Nanobody variants against rice thioredoxin M3

The target was the thioredoxin domain of chloroplastic thioredoxin M3 from Oryza sativa subsp. japonica.

Target sequence: AYSPRGAKTITACSWNEYVICSDIPVLIEFWASWCGPCRMVHRIVDEIAQEYAGRIKCYKLDTDDYPQVATSYSIERIPTVLLFKDGEKTHSITGTLPKAVYVRAIEKSIS

Starting nanobody, numbered sequentially along the chain: EVQLLESGGGEVQPGGSLRLSCAASGSPISTAATSWYRQAPGKQREWVSTIKRDGGTEYAESVKGRFTISRDNAKNTLYLQMSSLRAEDTAVYYCARFGASVDNPNIDQLYWGQGTLVTVKP

This is the structural model for those sequences.
Amino acid sequence: AYSPRGAKTITACSWNEYVICSDIPVLIEFWASWCGPCRMVHRIVDEIAQEYAGRIKCYKLDTDDYPQVATSYSIERIPTVLLFKDGEKTHSITGTLPKAVYVRAIEKSIS
Amino acid sequence: EVQLLESGGGEVQPGGSLRLSCAASGSPISTAATSWYRQAPGKQREWVSTIKRDGGTEYAESVKGRFTISRDNAKNTLYLQMSSLRAEDTAVYYCARFGASVDNPNIDQLYWGQGTLVTVKP
């Protein structure tokens, strides 16, 4: 599977199509380019996108470009990773945590 | 620490105009997207408009064509020009942006101003 597709940035215009209407779980990183801590989570998300290609979709949303989406999900701190299943938020992970934390949440969603 | 202070609110007749300002300090306004939000009595805070780092602008459908967001990087100030005001525009208006957390180096957080009240009288 082509991993970078799962970790691509998304827009507010495509949110419903890519996240809400997805037939498999979706992982989304909320970040910003000036956010130093976000760099570590970027790497974790890219690794997950490769490892779970075809089983989940992974996206990154730049909060500088689309703060309205971040606000609608009450994202007041970044980095934050959200996990969606069947159009509903199931997990919210804020800050820079070990990769295993994200993987455990993913495994719950796909089982 | 990012600080934001709104001003320019007041009472206005329907169809009137106001210009809101958001004076920023602690970080240049050009380094992140900065947005206007509003909260009417009894309602949840709603997004109004954003100006992005690159200068691109976005608007909520309810204000498109009537409101214009802009900024002056030299004055470190965000603006919202409001025209054709309606009763439903009555709200406290806030500016907001993300910036570094003073308490946790592993996160950045959303900062809000104190708000400025706009009242559109019948």
């Amino acid at each position: 599977a082509y991993s970078p597709r799962g970790a691509k940035t998304i827009t507010a215009c495509s949110w419903n199509e890519y996240v809400i209407c997805s037939d498999i779980p979706v992982l989304i990183e909320f970040w910003a380019s000036w956010c130093g801590p976000c760099r570590m989570v970027h790497r974790i998300v890219d690794e997950i996108a490769q490892e779970y290609a075809g089983r989940i979709k992974c996206y990154k949303l730049d909060t500088d470009d689309y703060p309205q989406v971040a606000t609608s999900y009450s994202i007041e701190r970044i980095p934050t990773v959200l996990l969606f299943k069947d159009g509903e938020k199931t997990h919210s992970i804020t800050g820079t945590l070990p990769k295993a934390v994200y993987v455990r949440a993913i495994e719950k969603s796909i089982s | 620490e990012v600080q934001l202070l709104e001003s320019g609110g007041g009472e206005v007749q329907p169809g009137g105009s106001l210009r809101l300002s958001c004076a920023a300090s602690g970080s240049p306004i050009s380094t992140a997207a900065t947005s206007w939000y509003r909260q009417a009595p009894g309602k949840q805070r709603e997004w109004v408009s954003t100006i992005k780092r690159d200068g691109g602008t976005e608007y909520a459908e309810s204000v498109k064509g009537r409101f214009t967001i802009s900024r002056d990087n030299a004055k470190n100030t965000l603006y919202l020009q409001m025209s054709s005001l309606r009763a439903e525009d009555t709200a406290v208006y806030y500016c907001a942006r993300f910036g570094a957390s003073v308490d946790n180096p592993n996160i950045d957080q959303l900062y809000w101003g104190q708000g400025t009240l706009v009242t559109v009288k019948p």

All structures and shifts in binding described here came from computation, not from experiment.

The first design carried A32T in the binder's CDR1, and computed binding went up. Alanine and threonine both lay against target W34, where the larger, branched threonine may have fitted more snugly. Elsewhere, binder W112 gained a hydrogen bond to target E76 and binder W47 met target P67, while target D64 lost its hydrogen bond to the binder's A33 backbone and its salt bridge to binder R53. The benefit may therefore have come from a wider resettling of the interface. This design became the baseline.

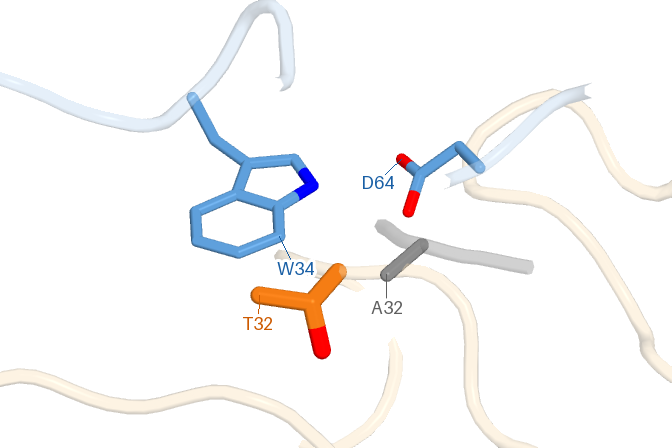
A32T beside target W34 and D64, with the old side chain in gray, the new one in orange and target residues in blue. Throughout, dashed lines are the polar contacts of just the one model drawn; the text goes by what most predictions agree on, which may be fewer bonds.

I107E, in CDR3, was predicted to be damaging. Isoleucine had rested against target R77, whereas glutamate could not be placed reliably. An acid near an arginine might be expected to form a salt bridge, but the result suggested that nonpolar contact mattered more here. I107 stayed.

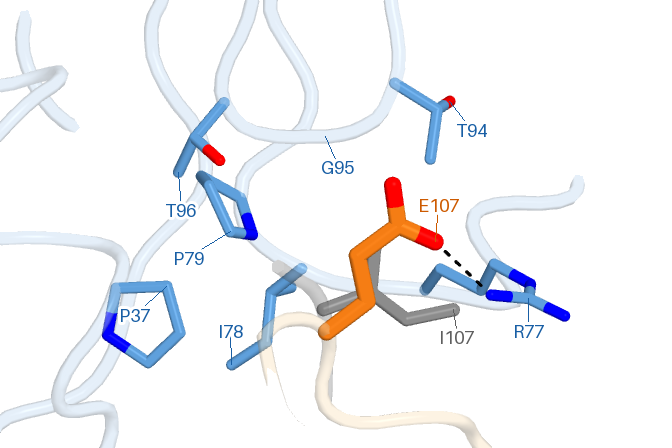
I107E among target P37, R77, I78, P79 and T94 to T96.

With D108Y, also in CDR3, computed binding rose sharply. Aspartate had touched target W34 and C35 and made a backbone-to-backbone hydrogen bond with target I78. Tyrosine kept these and also reached target P37, so its broad ring probably covered this largely nonpolar patch better. Nearby, binder N106 traded a hydrogen bond to target T96 for contact with P37, binder I107 reached target G95, and binder F98 lost touch with target E76. The baseline became A32T/D108Y.

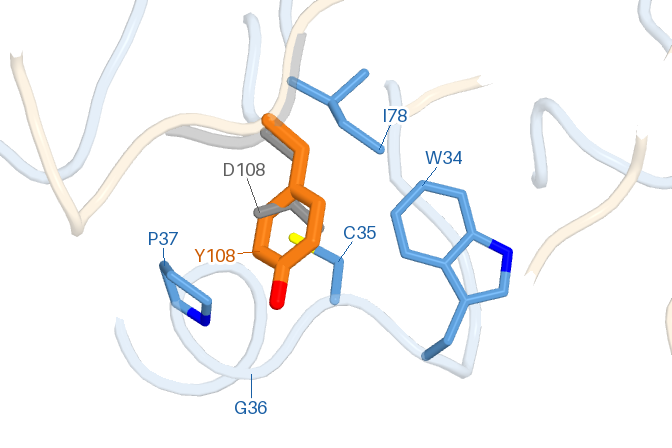
D108Y with target W34, C35, G36, P37 and I78.

The mutation I107H lowered computed binding. In the new baseline, isoleucine spanned target R77, T94 and G95, but histidine retained only R77. The salt bridge between binder K52 and target D65 also disappeared, although contacts with target D64 were gained. As with glutamate, a more polar side chain seemed a poor substitute for the branched hydrocarbon, and isoleucine was kept.

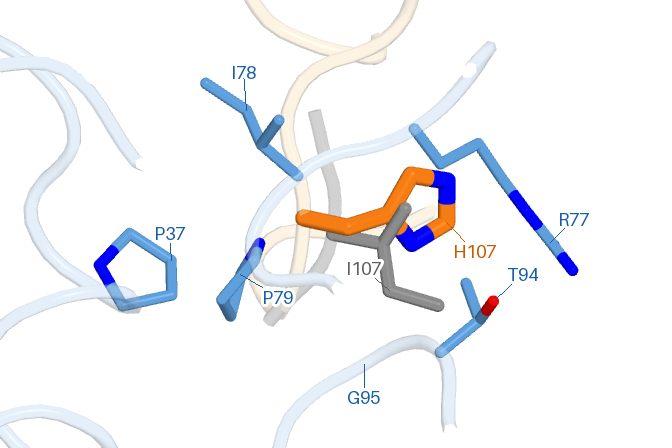
I107H near target P37, R77, I78, P79, T94 and G95.

Y108H was predicted to be severely damaging. Histidine preserved tyrosine's contacts with target W34, C35 and P37 and the backbone bond to target I78, and it also leaned against I78. Binder N106 lost contact with P37, but the contacts hardly explained so large a drop. The smaller, more polar ring may have buried the same patch less effectively. Y108 remained.

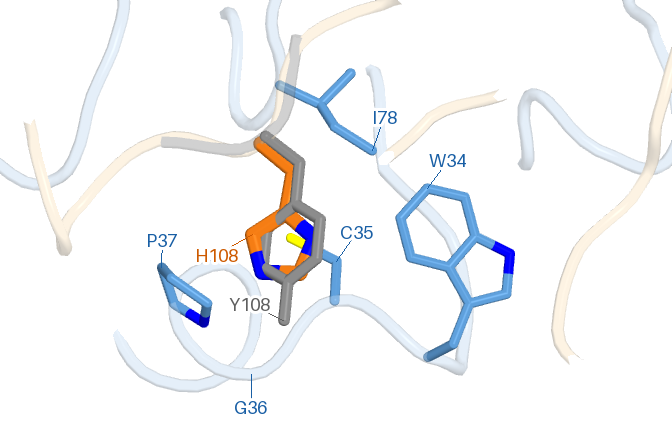
Y108H alongside target W34, C35, G36, P37 and I78.

K52R, in CDR2, left computed binding essentially unchanged. Lysine had formed a salt bridge with target D65, and arginine lay against target D64 instead. Either residue kept a positive charge beside these aspartates, which may be why the exchange mattered little. It was not carried forward.

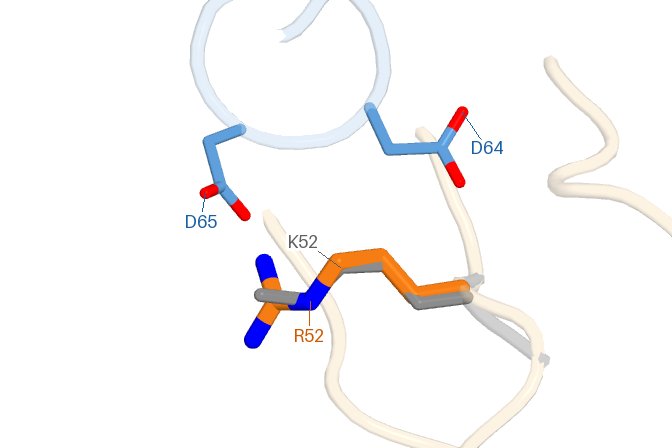
K52R next to target D64 and D65.

The CDR3 mutation N106G was predicted to be tolerated, with no clear gain. Asparagine had sat against target P37 and T96, while glycine only grazed these and target I78, P79 and G95. The asparagine side chain apparently contributed little on balance. The baseline was left as it stood.

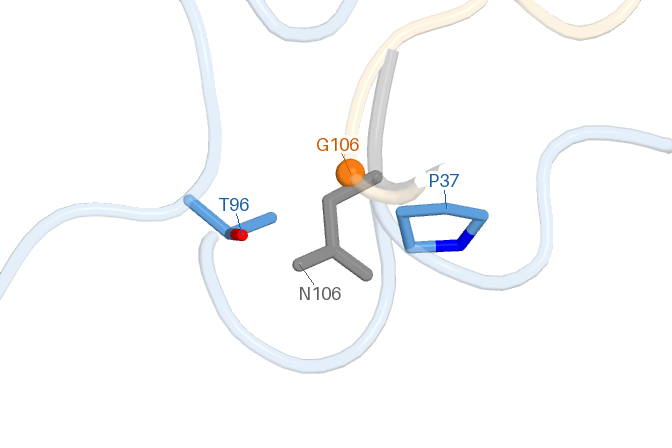
N106G with target P37 and T96.

Computed binding fell steeply with Y108L. Leucine touched target W34, C35 and I78 and held the backbone bond, but did not reach target P37. Binder W112 also lost its hydrogen bond and contact with target E76. Hydrophobic character alone seemed insufficient at position 108, and the longer, flatter tyrosine was retained.

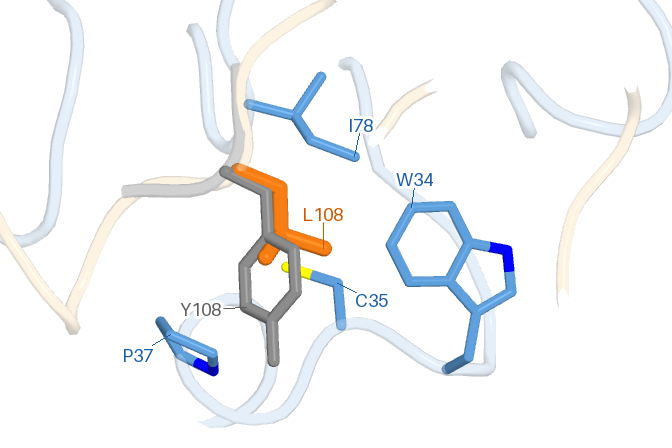
Y108L beside target W34, C35, P37 and I78.

For Q109W, in CDR3, the prediction was a large loss of binding. Both glutamine and tryptophan lay against target R77, but binder W112 again parted from target E76. The bulky indole found no new partner and may have disturbed the seating of the neighboring chain. Q109 stayed in the baseline.

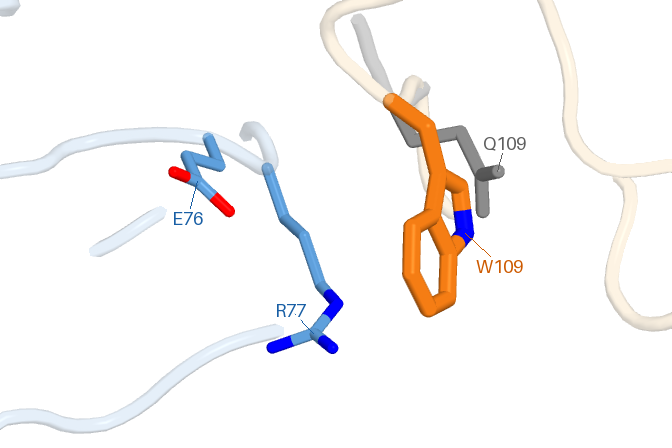
Q109W near target E76 and R77.

F98Y, near the start of CDR3, made no appreciable difference to computed binding. Phenylalanine had contacted target W34, R77 and I78. Tyrosine kept W34 and I78, and binder K52 gained contact with target D64. The site appeared to accept an added hydroxyl on the ring without rewarding it, so F98 was kept.

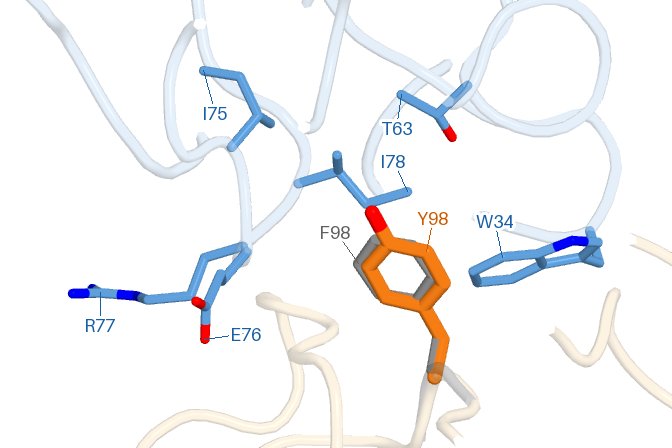
F98Y among target W34, T63 and I75 to I78.

The design carrying T32F was predicted to bind about as well as the baseline. Phenylalanine met target W34 just as threonine had, and the extra bulk brought no new partners. This CDR1 position seemed to have room for a ring but no need of one. T32 remained.

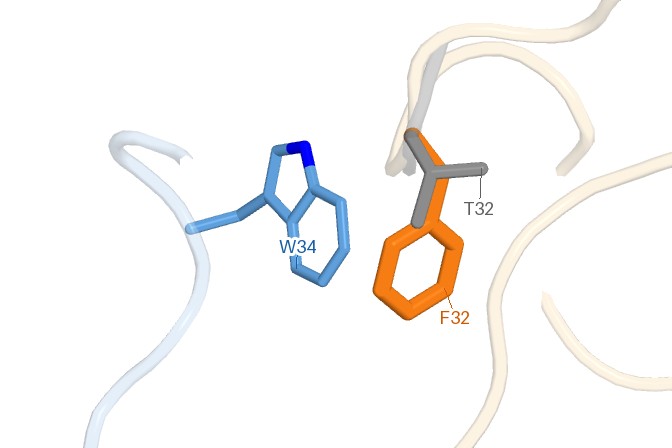
T32F beside target W34.

Y108N sent computed binding far down. Asparagine kept the backbone bond to target I78 and the contact with target W34, but gave up target C35 and P37, and binder N106 also lost P37. A short polar amide probably left much of the nonpolar patch uncovered. The mutation was dropped.

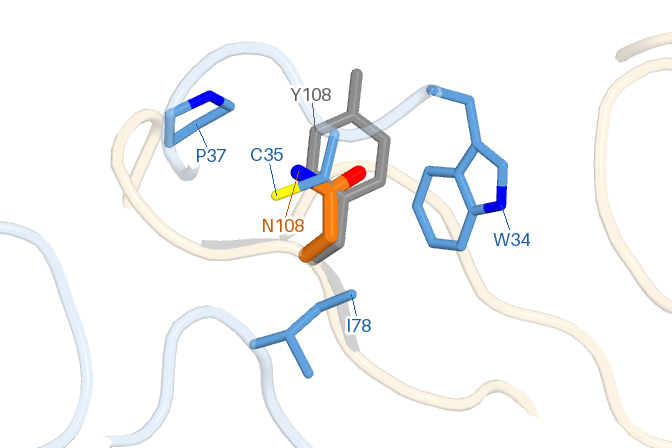
Y108N with target W34, C35, P37 and I78.

F98V was predicted to be highly damaging. Where phenylalanine had nestled against target W34, R77 and I78, valine had no dependable modelled position, so its contacts could not be compared. Given that tyrosine was tolerated, the likely requirement was an aromatic ring, or at least more reach than valine offers. F98 stayed.

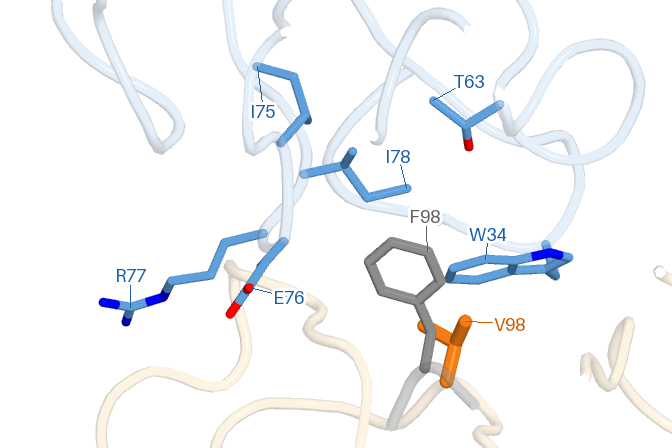
F98V alongside target W34, T63 and I75 to I78.

Computed binding went down with L110N, in CDR3. Leucine and asparagine each touched target E76 and shared a backbone-to-backbone hydrogen bond with it, so the contacts did not account for the decline. Leucine may have shielded that bond from water better. It was retained.

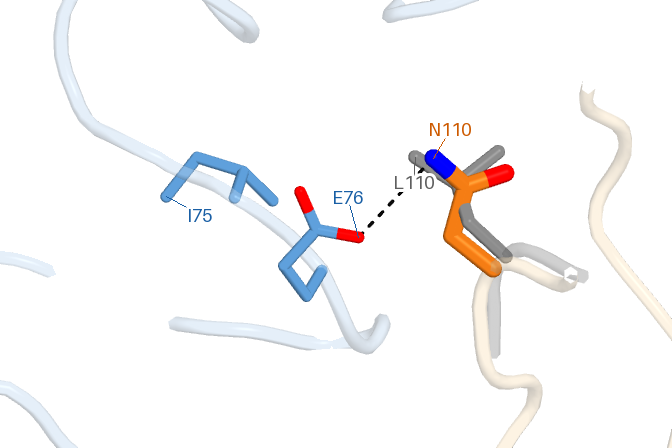
L110N next to target I75 and E76.

Y108E was predicted to be damaging. Glutamate lay against target W34, C35 and I78 and kept the backbone bond, but neither it nor binder N106 touched target P37. The loss was milder than with histidine, leucine or asparagine, an order that neither the contacts nor polarity explained. Tyrosine's advantage therefore seemed to lie in its particular size and shape, and it stayed.

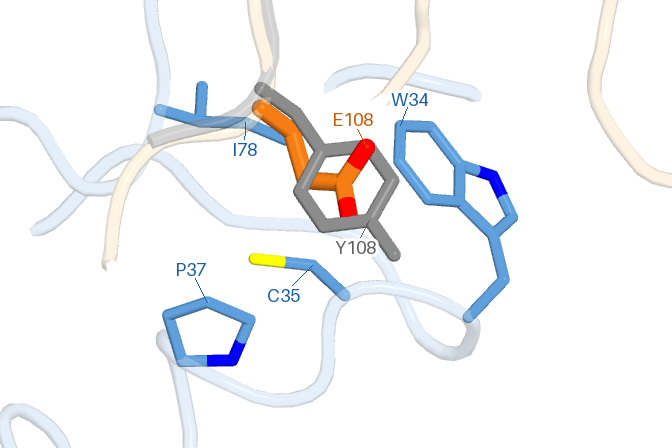
Y108E near target W34, C35, P37 and I78.

E58L, in CDR2, was predicted to be advantageous. Glutamate had made no consistent contact with the target, whereas leucine settled against target D65 and P67, and binder K52 added contact with target D64. The mutation plausibly both removed a negative charge near the target's aspartates and supplied a nonpolar surface for the proline, though these effects were not separated. E58L joined the baseline.

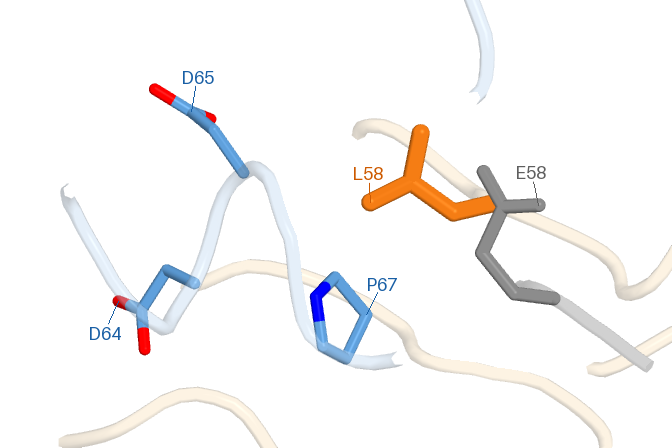
E58L with target D64, D65 and P67.

With R53K, also in CDR2, computed binding held about level. Arginine had hydrogen-bonded to target S33 and rested on target W34, while lysine made no lasting contact. Those arginine interactions apparently added little net benefit. The mutation was not adopted.

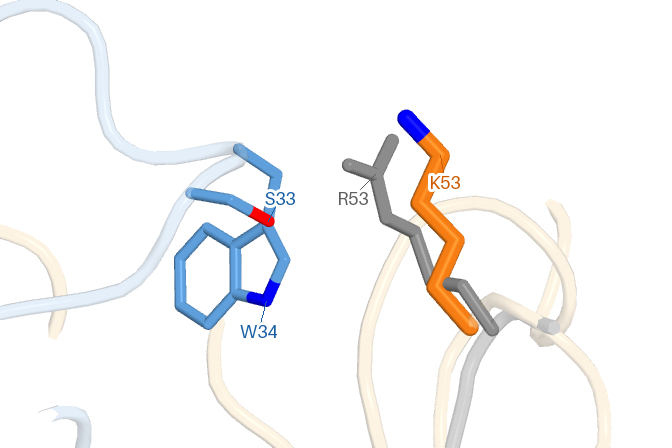
R53K beside target S33 and W34.

The best design overall was A32T/E58L/D108Y. It was predicted to bind far better than the starting nanobody, and its interface was modelled with confidence.

Final sequence: EVQLLESGGGEVQPGGSLRLSCAASGSPISTTATSWYRQAPGKQREWVSTIKRDGGTLYAESVKGRFTISRDNAKNTLYLQMSSLRAEDTAVYYCARFGASVDNPNIYQLYWGQGTLVTVKP

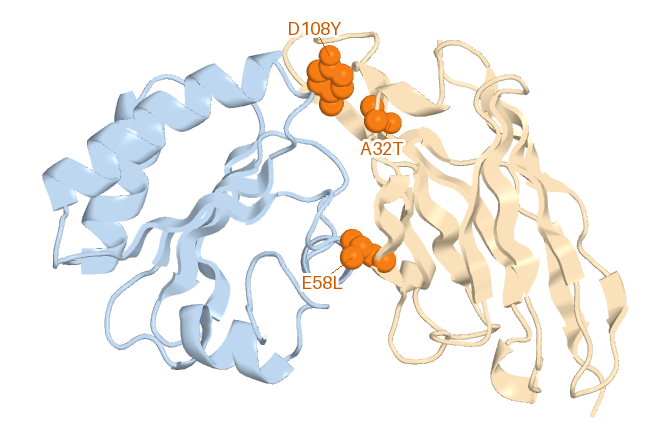
The whole final complex, with the target in pale blue, the binder in pale orange and the side chains of A32T/E58L/D108Y as orange spheres.

Taken together, the predictions favored an interface carried mainly by the binder's CDR3. They preferred tyrosine at 108 over target W34, C35 and P37, phenylalanine or tyrosine at 98 against target W34 and I78, isoleucine at 107 along target R77, T94 and G95, and leucine at 110. Backbone hydrogen bonds from binder 108 and 110 to target I78 and E76 accompanied this fit, but also persisted in poorer designs, so the side chains still mattered. Outside CDR3, the predictions favored leucine over glutamate at 58, beside target D65 and P67, and threonine over alanine at 32, where phenylalanine did about as well. Binder positions 52 and 53 tolerated an exchange of basic residues, and 106 tolerated glycine. The binder mutations to avoid, by these predictions, were smaller replacements for Y108, valine at 98, polar or acidic residues at 107, tryptophan at 109 and asparagine at 110.